Mutations in a minibinder against a PVC group metallopeptidase

The starting design was a helical minibinder of 73 residues that rested its third and fourth helices against a metallopeptidase from the PVC group of bacteria. All structures and effects on binding described here were computed, and none was measured.

Target sequence: MKAALLLSVLLWSAAPAPYPPTSRYERRHIEGWTVLVNRELLDEHAALAERVLRHLQNHLYRITFVVPAPALERLRQVPIWVEYKNRPEQHPCMCYHPSAAWLRANGFNPEKAGSVELAGAENFLKWTHDQPWMVFHELAHAYHHQVLGHGHPVIRRAYEQAKAGGAYDKVLHINGSTRQHYAMNNDKEYFAETAEAFFGTNDFYPFTRAELKQHDPEAYRMHERLWTEPFTPSRGAPADGATPSR

Starting design: MDIKYFFDKFGEEFRTEFKGQVEIMRTKPKDEAEEKAVKFVAEASKKHGFSFKENLALMMVLMEILEEIKAAQ

Computed backbone of the complex, before any changes:
Amino acid sequence: MKAALLLSVLLWSAAPAPYPPTSRYERRHIEGWTVLVNRELLDEHAALAERVLRHLQNHLYRITFVVPAPALERLRQVPIWVEYKNRPEQHPCMCYHPSAAWLRANGFNPEKAGSVELAGAENFLKWTHDQPWMVFHELAHAYHHQVLGHGHPVIRRAYEQAKAGGAYDKVLHINGSTRQHYAMNNDKEYFAETAEAFFGTNDFYPFTRAELKQHDPEAYRMHERLWTEPFTPSRGAPADGATPSR
Amino acid sequence: MDIKYFFDKFGEEFRTEFKGQVEIMRTKPKDEAEEKAVKFVAEASKKHGFSFKENLALMMVLMEILEEIKAAQ
């Protein structure tokens, strides 16, 4: 009786999660980011782990040169989770997780909500050749969600205008093919893809800042505003109620 | 993948279910509406056999609509 009760309590309290618990991750600090590295990667794939973490450091360091300081500090508050191979059919390389509820419902650690996940260590090394600002792409999703808010009217307007104008319907991809730009998938991908062009290099035309300015001047102006304005104090009205000369 | 992809692939039954979920999002507080949207995506994924990409895309579509609805209220 008492032995059966103790066994039931131990089984209940020790029930494994359908995912590695947060205690299975080693906390690192890389370029000002908190990086949670699955011990599986560190212990069982040490040479790969060293290359991945060095590569991630390089990609994070590049971001520190191009993003305005207040926005950069905010991006550094987004944790980065690093996996060896977390369900490769589902998460082939990197993603941003906005929803704890979704993570829970799909058998992922809900503590990854509000974080970037590097889900495929080998794919990260391979795919960043063609997508050299992939890390920033996912951090841009975090910024869009957490700082600007999904449904942001400036982003919505710029996306809808670009979609209606057809500017992204048929563009050069880095592999040499011509197809619809991934930015047309939704306004969130529009924001992240054009952010890569504005600050770095994208895998679709417009690839660079100069090309973005020419191709989609609304997106260019959007990024000039949205990475500084959230951190700019409001200007006060004149104390004396000055009358405009016009 | 946008909502047109889902309507084209999964048909009128899905379209009716989706519209019902959008009506729930109009009437419920944002946090409750998000929780119900997660359940809807899980149930629709099981019923219609969504890939992981389809599950994620539908979740993103619903969250976009929720943000638009709540911004307008």

Binder residues Val38, Phe52 and Met59 gathered around the target's Trp102, to which binder Asn55 made a hydrogen bond. Binder Glu34 hydrogen-bonded to target Ser99. Farther along the fourth helix, Glu64 and Glu68 formed salt bridges with a basic patch on the target, and Glu67 lay against the target's His150. Each candidate was made from the best design so far, called the template, and compared with it.

As a variant of the starting design, the candidate carrying Lys30 to Ala and Leu56 to His was a stronger predicted binder. Position 30 made no lasting contact with either side chain. In the fourth helix, Leu56 had only grazed target Trp102, whereas histidine settled against it, plausibly because its flat ring suited the indole. The binder also shifted, bringing its Met60 against target Pro98 and losing the salt bridge between its Glu68 and target Arg156. His56 was the likelier contributor, although it was not tested alone. Both mutations entered the template.

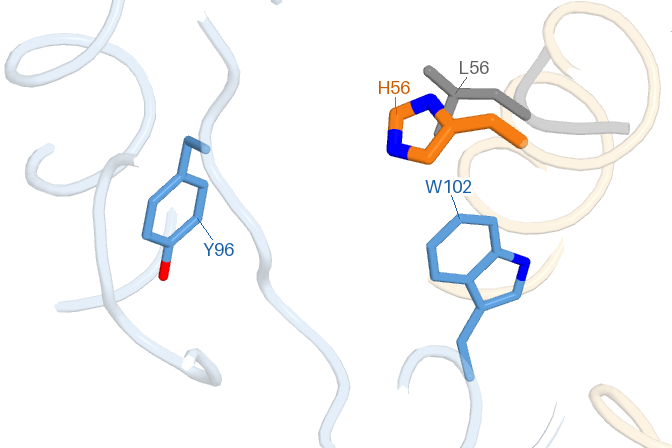
Leu56 to His beside target Tyr96 and Trp102, with the old side chain in gray, the new one in orange and target residues in blue. Throughout, dashed lines are the polar contacts of just the one model drawn; the text follows the consensus of the predictions, so the two can differ.

The predicted outcome of Phe52 to Arg with Glu68 to Gln was a large loss, and the binder could no longer be placed reliably. Phe52 had nestled among the target's His91, Trp102 and Phe108, while Glu68 had no stable partner in this template. Putting a flexible, charged side chain into that cluster of rings was the more probable cause. The template was retained.

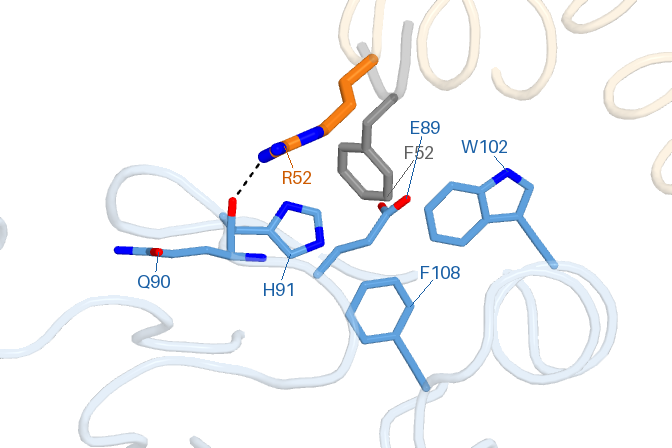
Phe52 to Arg, with target Gln90, His91, Trp102 and Phe108 among the residues drawn.

The pairing of Met63 to His and Glu64 to Trp counted as a heavy loser for predicted binding and gave no dependable complex. Met63 had leaned on target Ser99, and Glu64 had bridged to target Arg156 and Lys188, despite the like charge of target Asp187 nearby. Tryptophan could not form those salt bridges, though the histidine may have shared the blame. Neither mutation was kept.

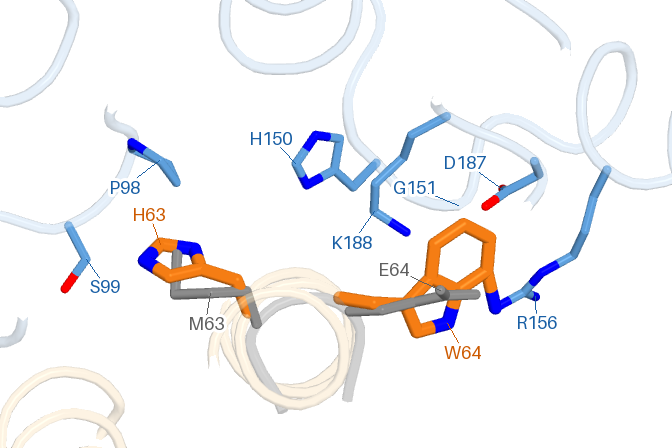
Met63 to His and Glu64 to Trp near target Pro98, Ser99, Arg156 and Lys188.

With Val38 to Glu and Glu67 to His, the next candidate was a far weaker predicted binder and found no settled position. Val38, in the third helix, had covered target Ala101 and Trp102, and Glu67 had rested on target His150. A carboxylate pressed against the nonpolar surface at position 38 would give up water for little return, which may explain why this pair was discarded.

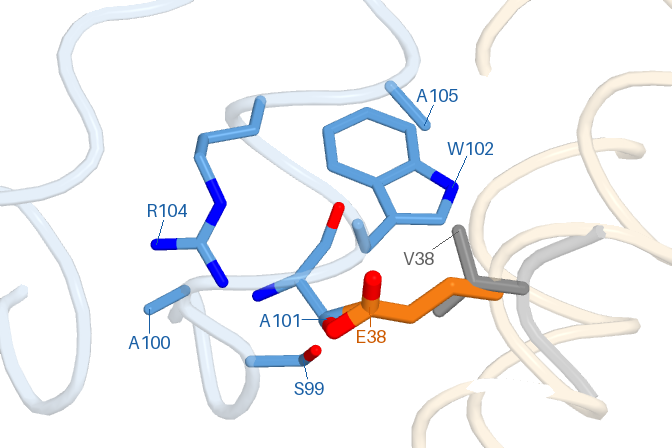
Val38 to Glu beside target Ala101, Trp102 and Ala105.

The effect of Phe52 to Leu with Glu67 to Phe on modelled engagement was a steep decline, with no trustworthy placement. Leucine preserved the hydrophobic character of position 52 but lacked the ring that had met target His91, Trp102 and Phe108. Hydrophobicity alone may therefore have been insufficient, although the change opposite target His150 confounded that reading. The template stayed as it was.

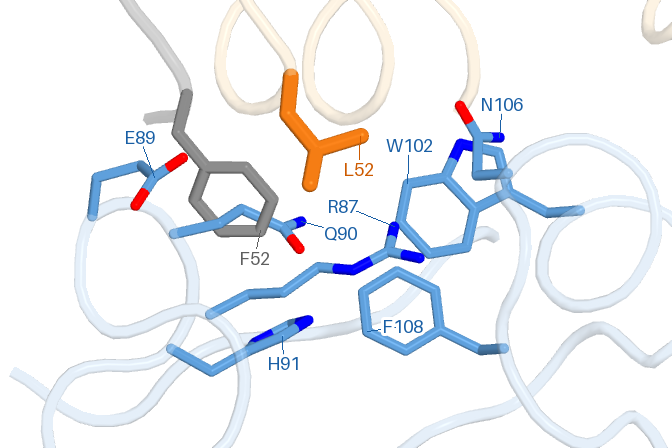
Phe52 to Leu among target His91, Trp102 and Phe108.

Phe52 to Ser with His56 to Ile ranked as a decided loser in the predictions, which left the binding arrangement unresolved. Both original rings had touched target Trp102. Serine was probably too small to fill the space left by phenylalanine, and isoleucine offered neither a flat face nor polar atoms. The candidate was dropped.

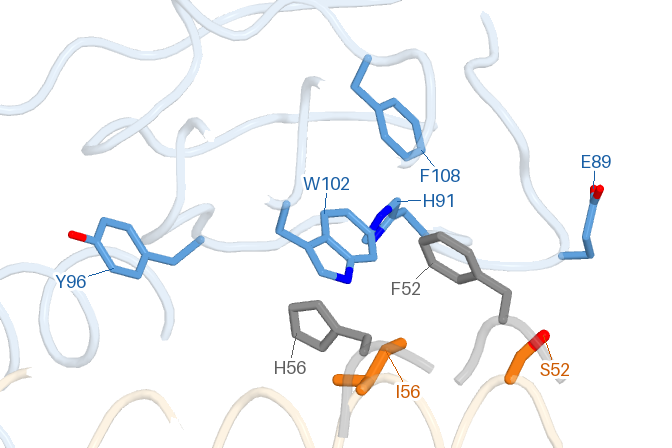
Phe52 to Ser and His56 to Ile near target His91, Tyr96, Trp102 and Phe108.

Relative to the template, Arg15 to Lys with Val38 to Ala gave a stronger predicted binder. Position 15, in the second helix, had no regular contact before or after. Ala38 still met target Ala101 and Trp102, and new interactions appeared around it: binder Glu35 formed a salt bridge with target Arg104, and binder Asn55 lay against target Trp102 and hydrogen-bonded to target Asn106. The smaller side chain may have let the helices seat more closely. Both mutations were carried forward.

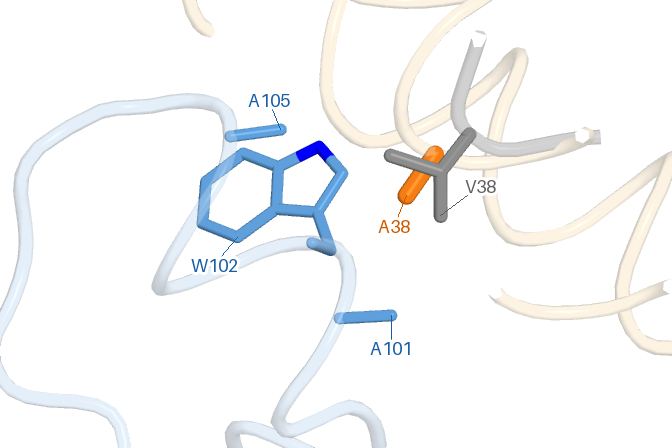
Val38 to Ala facing target Ala101, Trp102 and Ala105.

The computed result of Ala38 to Asp with Asn55 to Arg was a large loss, and no credible complex emerged. Aspartate, like glutamate earlier, brought charge to the position facing target Ala101 and Trp102. Arginine replaced the compact amide that had hydrogen-bonded to target Trp102 and Asn106, and may have been too long for the site. Either could have been responsible, and neither was adopted.

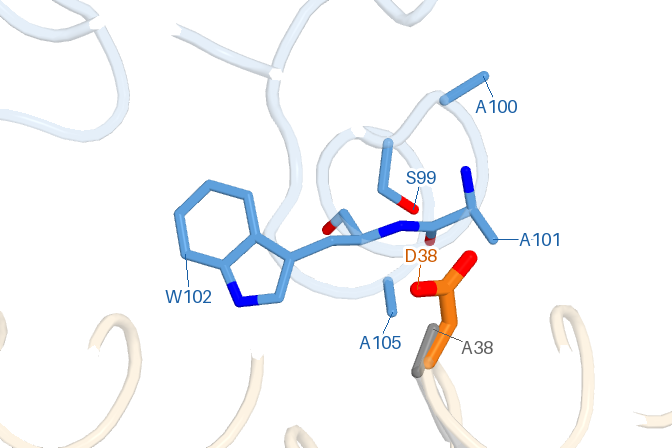
Ala38 to Asp, laid onto the earlier design's pose, near target Ala101, Trp102 and Ala105.

Asp2 to Asn with Glu34 to Lys was judged a loser for predicted binding by a wide margin. Asp2, near the binder's amino terminus, had brushed target Lys163 and Asn185, and asparagine lost even that. Glu34 had hydrogen-bonded to target Ser99 and lain against target Ala101, whereas lysine kept only a slight touch on the alanine. The missing hydrogen bond was a plausible cause, since lysine cannot accept one through its side chain. The template was unchanged.

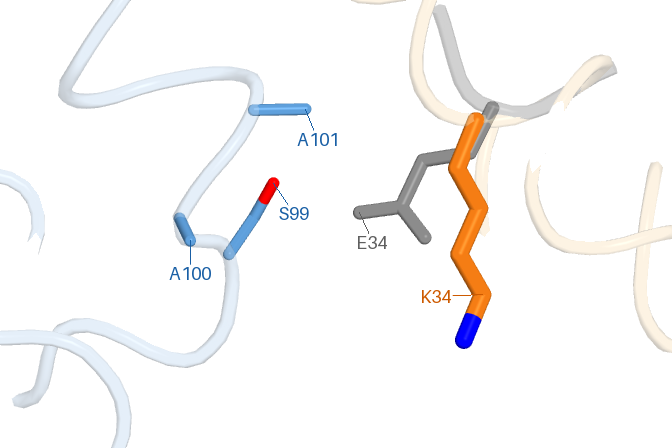
Glu34 to Lys beside target Ser99, Ala100 and Ala101.

The variant bearing Val41 to Ile and Glu64 to Arg was expected to bind much more weakly than the template. Position 41 skimmed target Trp102 with either side chain. At position 64, salt bridges to target Arg156 and Lys188 gave way to a positive charge beside those same residues, and binder Met60 lost contact with target Pro98. Repulsion was the most direct explanation, and the pair was set aside.

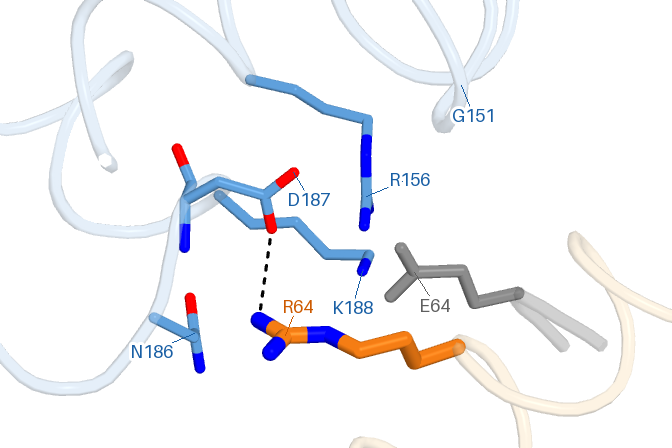
Glu64 to Arg near target Arg156, Asp187 and Lys188.

The outcome of Gln21 to Met with Met60 to Glu for predicted engagement was an improvement. Position 21 remained without a consistent target contact. Met60 had rested on target Pro98, and glutamate lay against target Lys188 instead. An additional acid may have suited the basic patch, but no salt bridge was seen and the mutation was not tested separately. This candidate became the template.

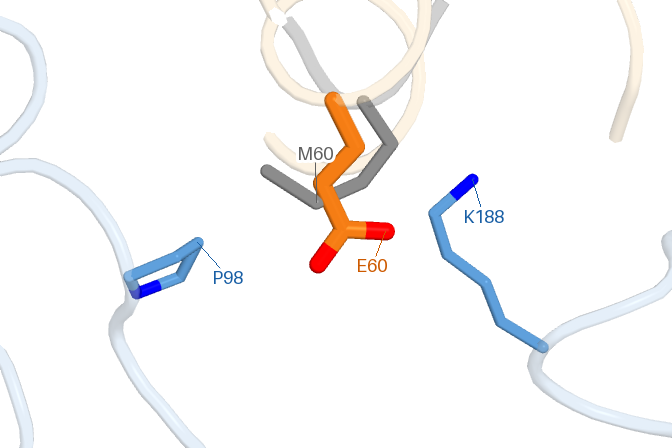
Met60 to Glu with target Pro98 and Lys188.

Lys4 to Glu with Phe6 to Tyr came out as a winner for predicted binding. Both positions lay in the first helix, and neither held a contact with the target before or after, so contacts did not explain the gain. Both mutations joined the template.

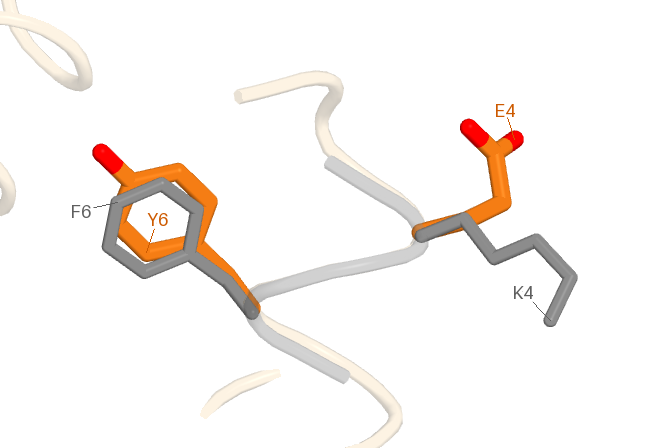
Lys4 to Glu and Phe6 to Tyr, with no target residue close enough to be drawn.

Introducing His56 to Gln and Met59 to Glu made a far weaker binder in the predictions. In this template His56 touched target Cys95 and Trp102 and hydrogen-bonded to target His97 and the backbone of target Tyr96. Glutamine retained none of this, suggesting that polar atoms without the ring were not enough. Glu59 still reached target Trp102 but lost the methionine's contact with target Ser99. The binder shifted, separating its Met1, Asp2 and Phe52 from target Asn185, Lys163 and Phe108, respectively. The mutations were not kept.

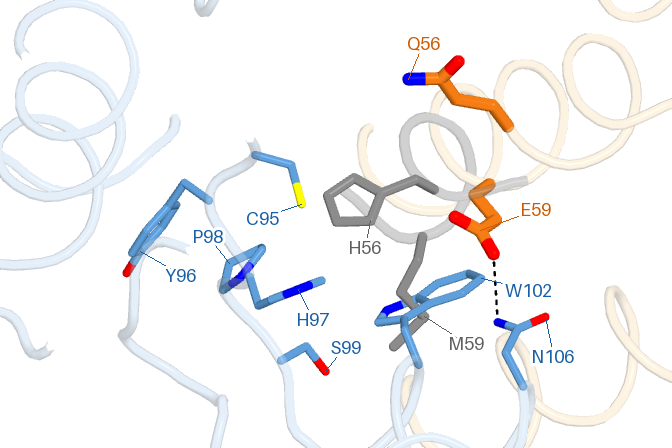
His56 to Gln and Met59 to Glu near target Cys95, Tyr96, His97, Ser99 and Trp102.

The modelled effect of Ala38 to Gly with Asn55 to Ser was essentially no change. Glycine traded the alanine's firm contact with target Ala101 for light touches on target Ala101, Trp102 and Ala105. Serine lost the hydrogen bond to target Asn106 but bonded to target Trp102 through both side chain and backbone, and binder Val41 came to rest on that tryptophan. These gains and losses may have balanced, and the template was retained.

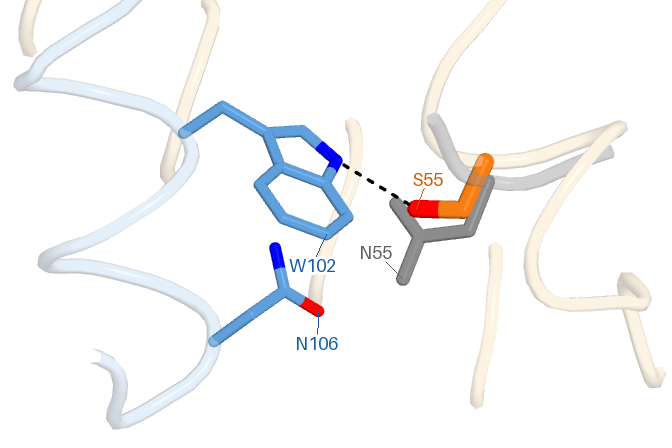
Asn55 to Ser beside target Trp102 and Asn106.

Met63 to Pro with Glu64 to Trp rated as a severe loser for predicted binding. Proline gave up the methionine's contacts with target Pro98 and Ser99 and may have distorted the fourth helix. Tryptophan lay against target Arg156 but forfeited the glutamate's salt bridges, its contact with target His150 and its hydrogen bond to the backbone of target Gly151. Binder Asn55 gained a backbone hydrogen bond to target Trp102, while binder His56 lost contact with target Cys95. The candidate was discarded.

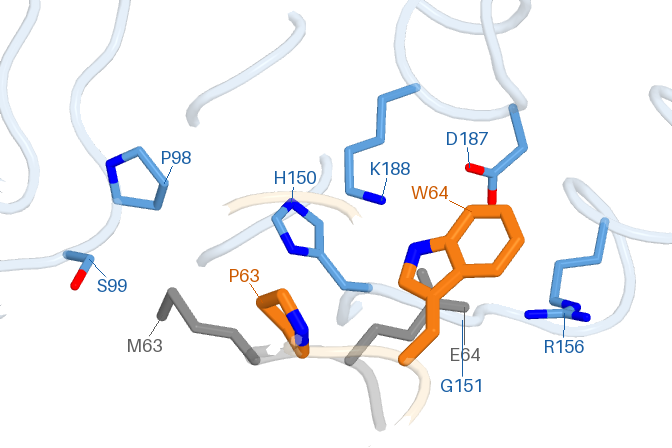
Met63 to Pro and Glu64 to Trp near target Pro98, Ser99, His150, Gly151, Arg156 and Lys188.

The best design overall was the template formed by adding Lys4 to Glu and Phe6 to Tyr. It also carried Arg15 to Lys, Gln21 to Met, Lys30 to Ala, Val38 to Ala, Leu56 to His and Met60 to Glu. It ranked far above the starting design for predicted binding, and its interface was modelled with confidence.

Final design: MDIEYYFDKFGEEFKTEFKGMVEIMRTKPADEAEEKAAKFVAEASKKHGFSFKENHALMEVLMEILEEIKAAQ

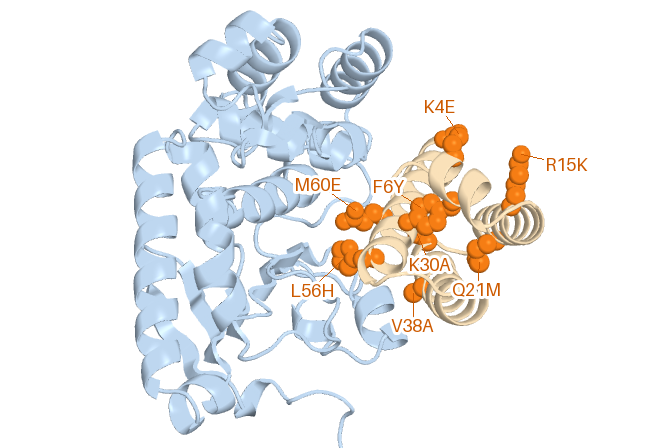
The final complex, with the target in pale blue, the binder in pale orange and side chains that differ from the start as orange spheres.

Because mutations came in pairs, preferences at single positions remained inferences. The predictions favored a close fit around the target's Trp102, with an aromatic ring at binder position 52, histidine at 56, a small uncharged residue at 38, a compact hydrogen-bonding residue at 55, and methionines at 59 and 63. They also favored acidic residues on either side: binder Glu34 and Glu35 toward target Ser99 and Arg104, and binder Glu64, supported by Glu60 and Glu68, toward target Arg156 and Lys188. They disfavored candidates that removed the ring at 52 or 56, placed an acid at 38 or 59, put a positive charge at 34, 55 or 64, or introduced tryptophan at 64 alongside histidine or proline at 63.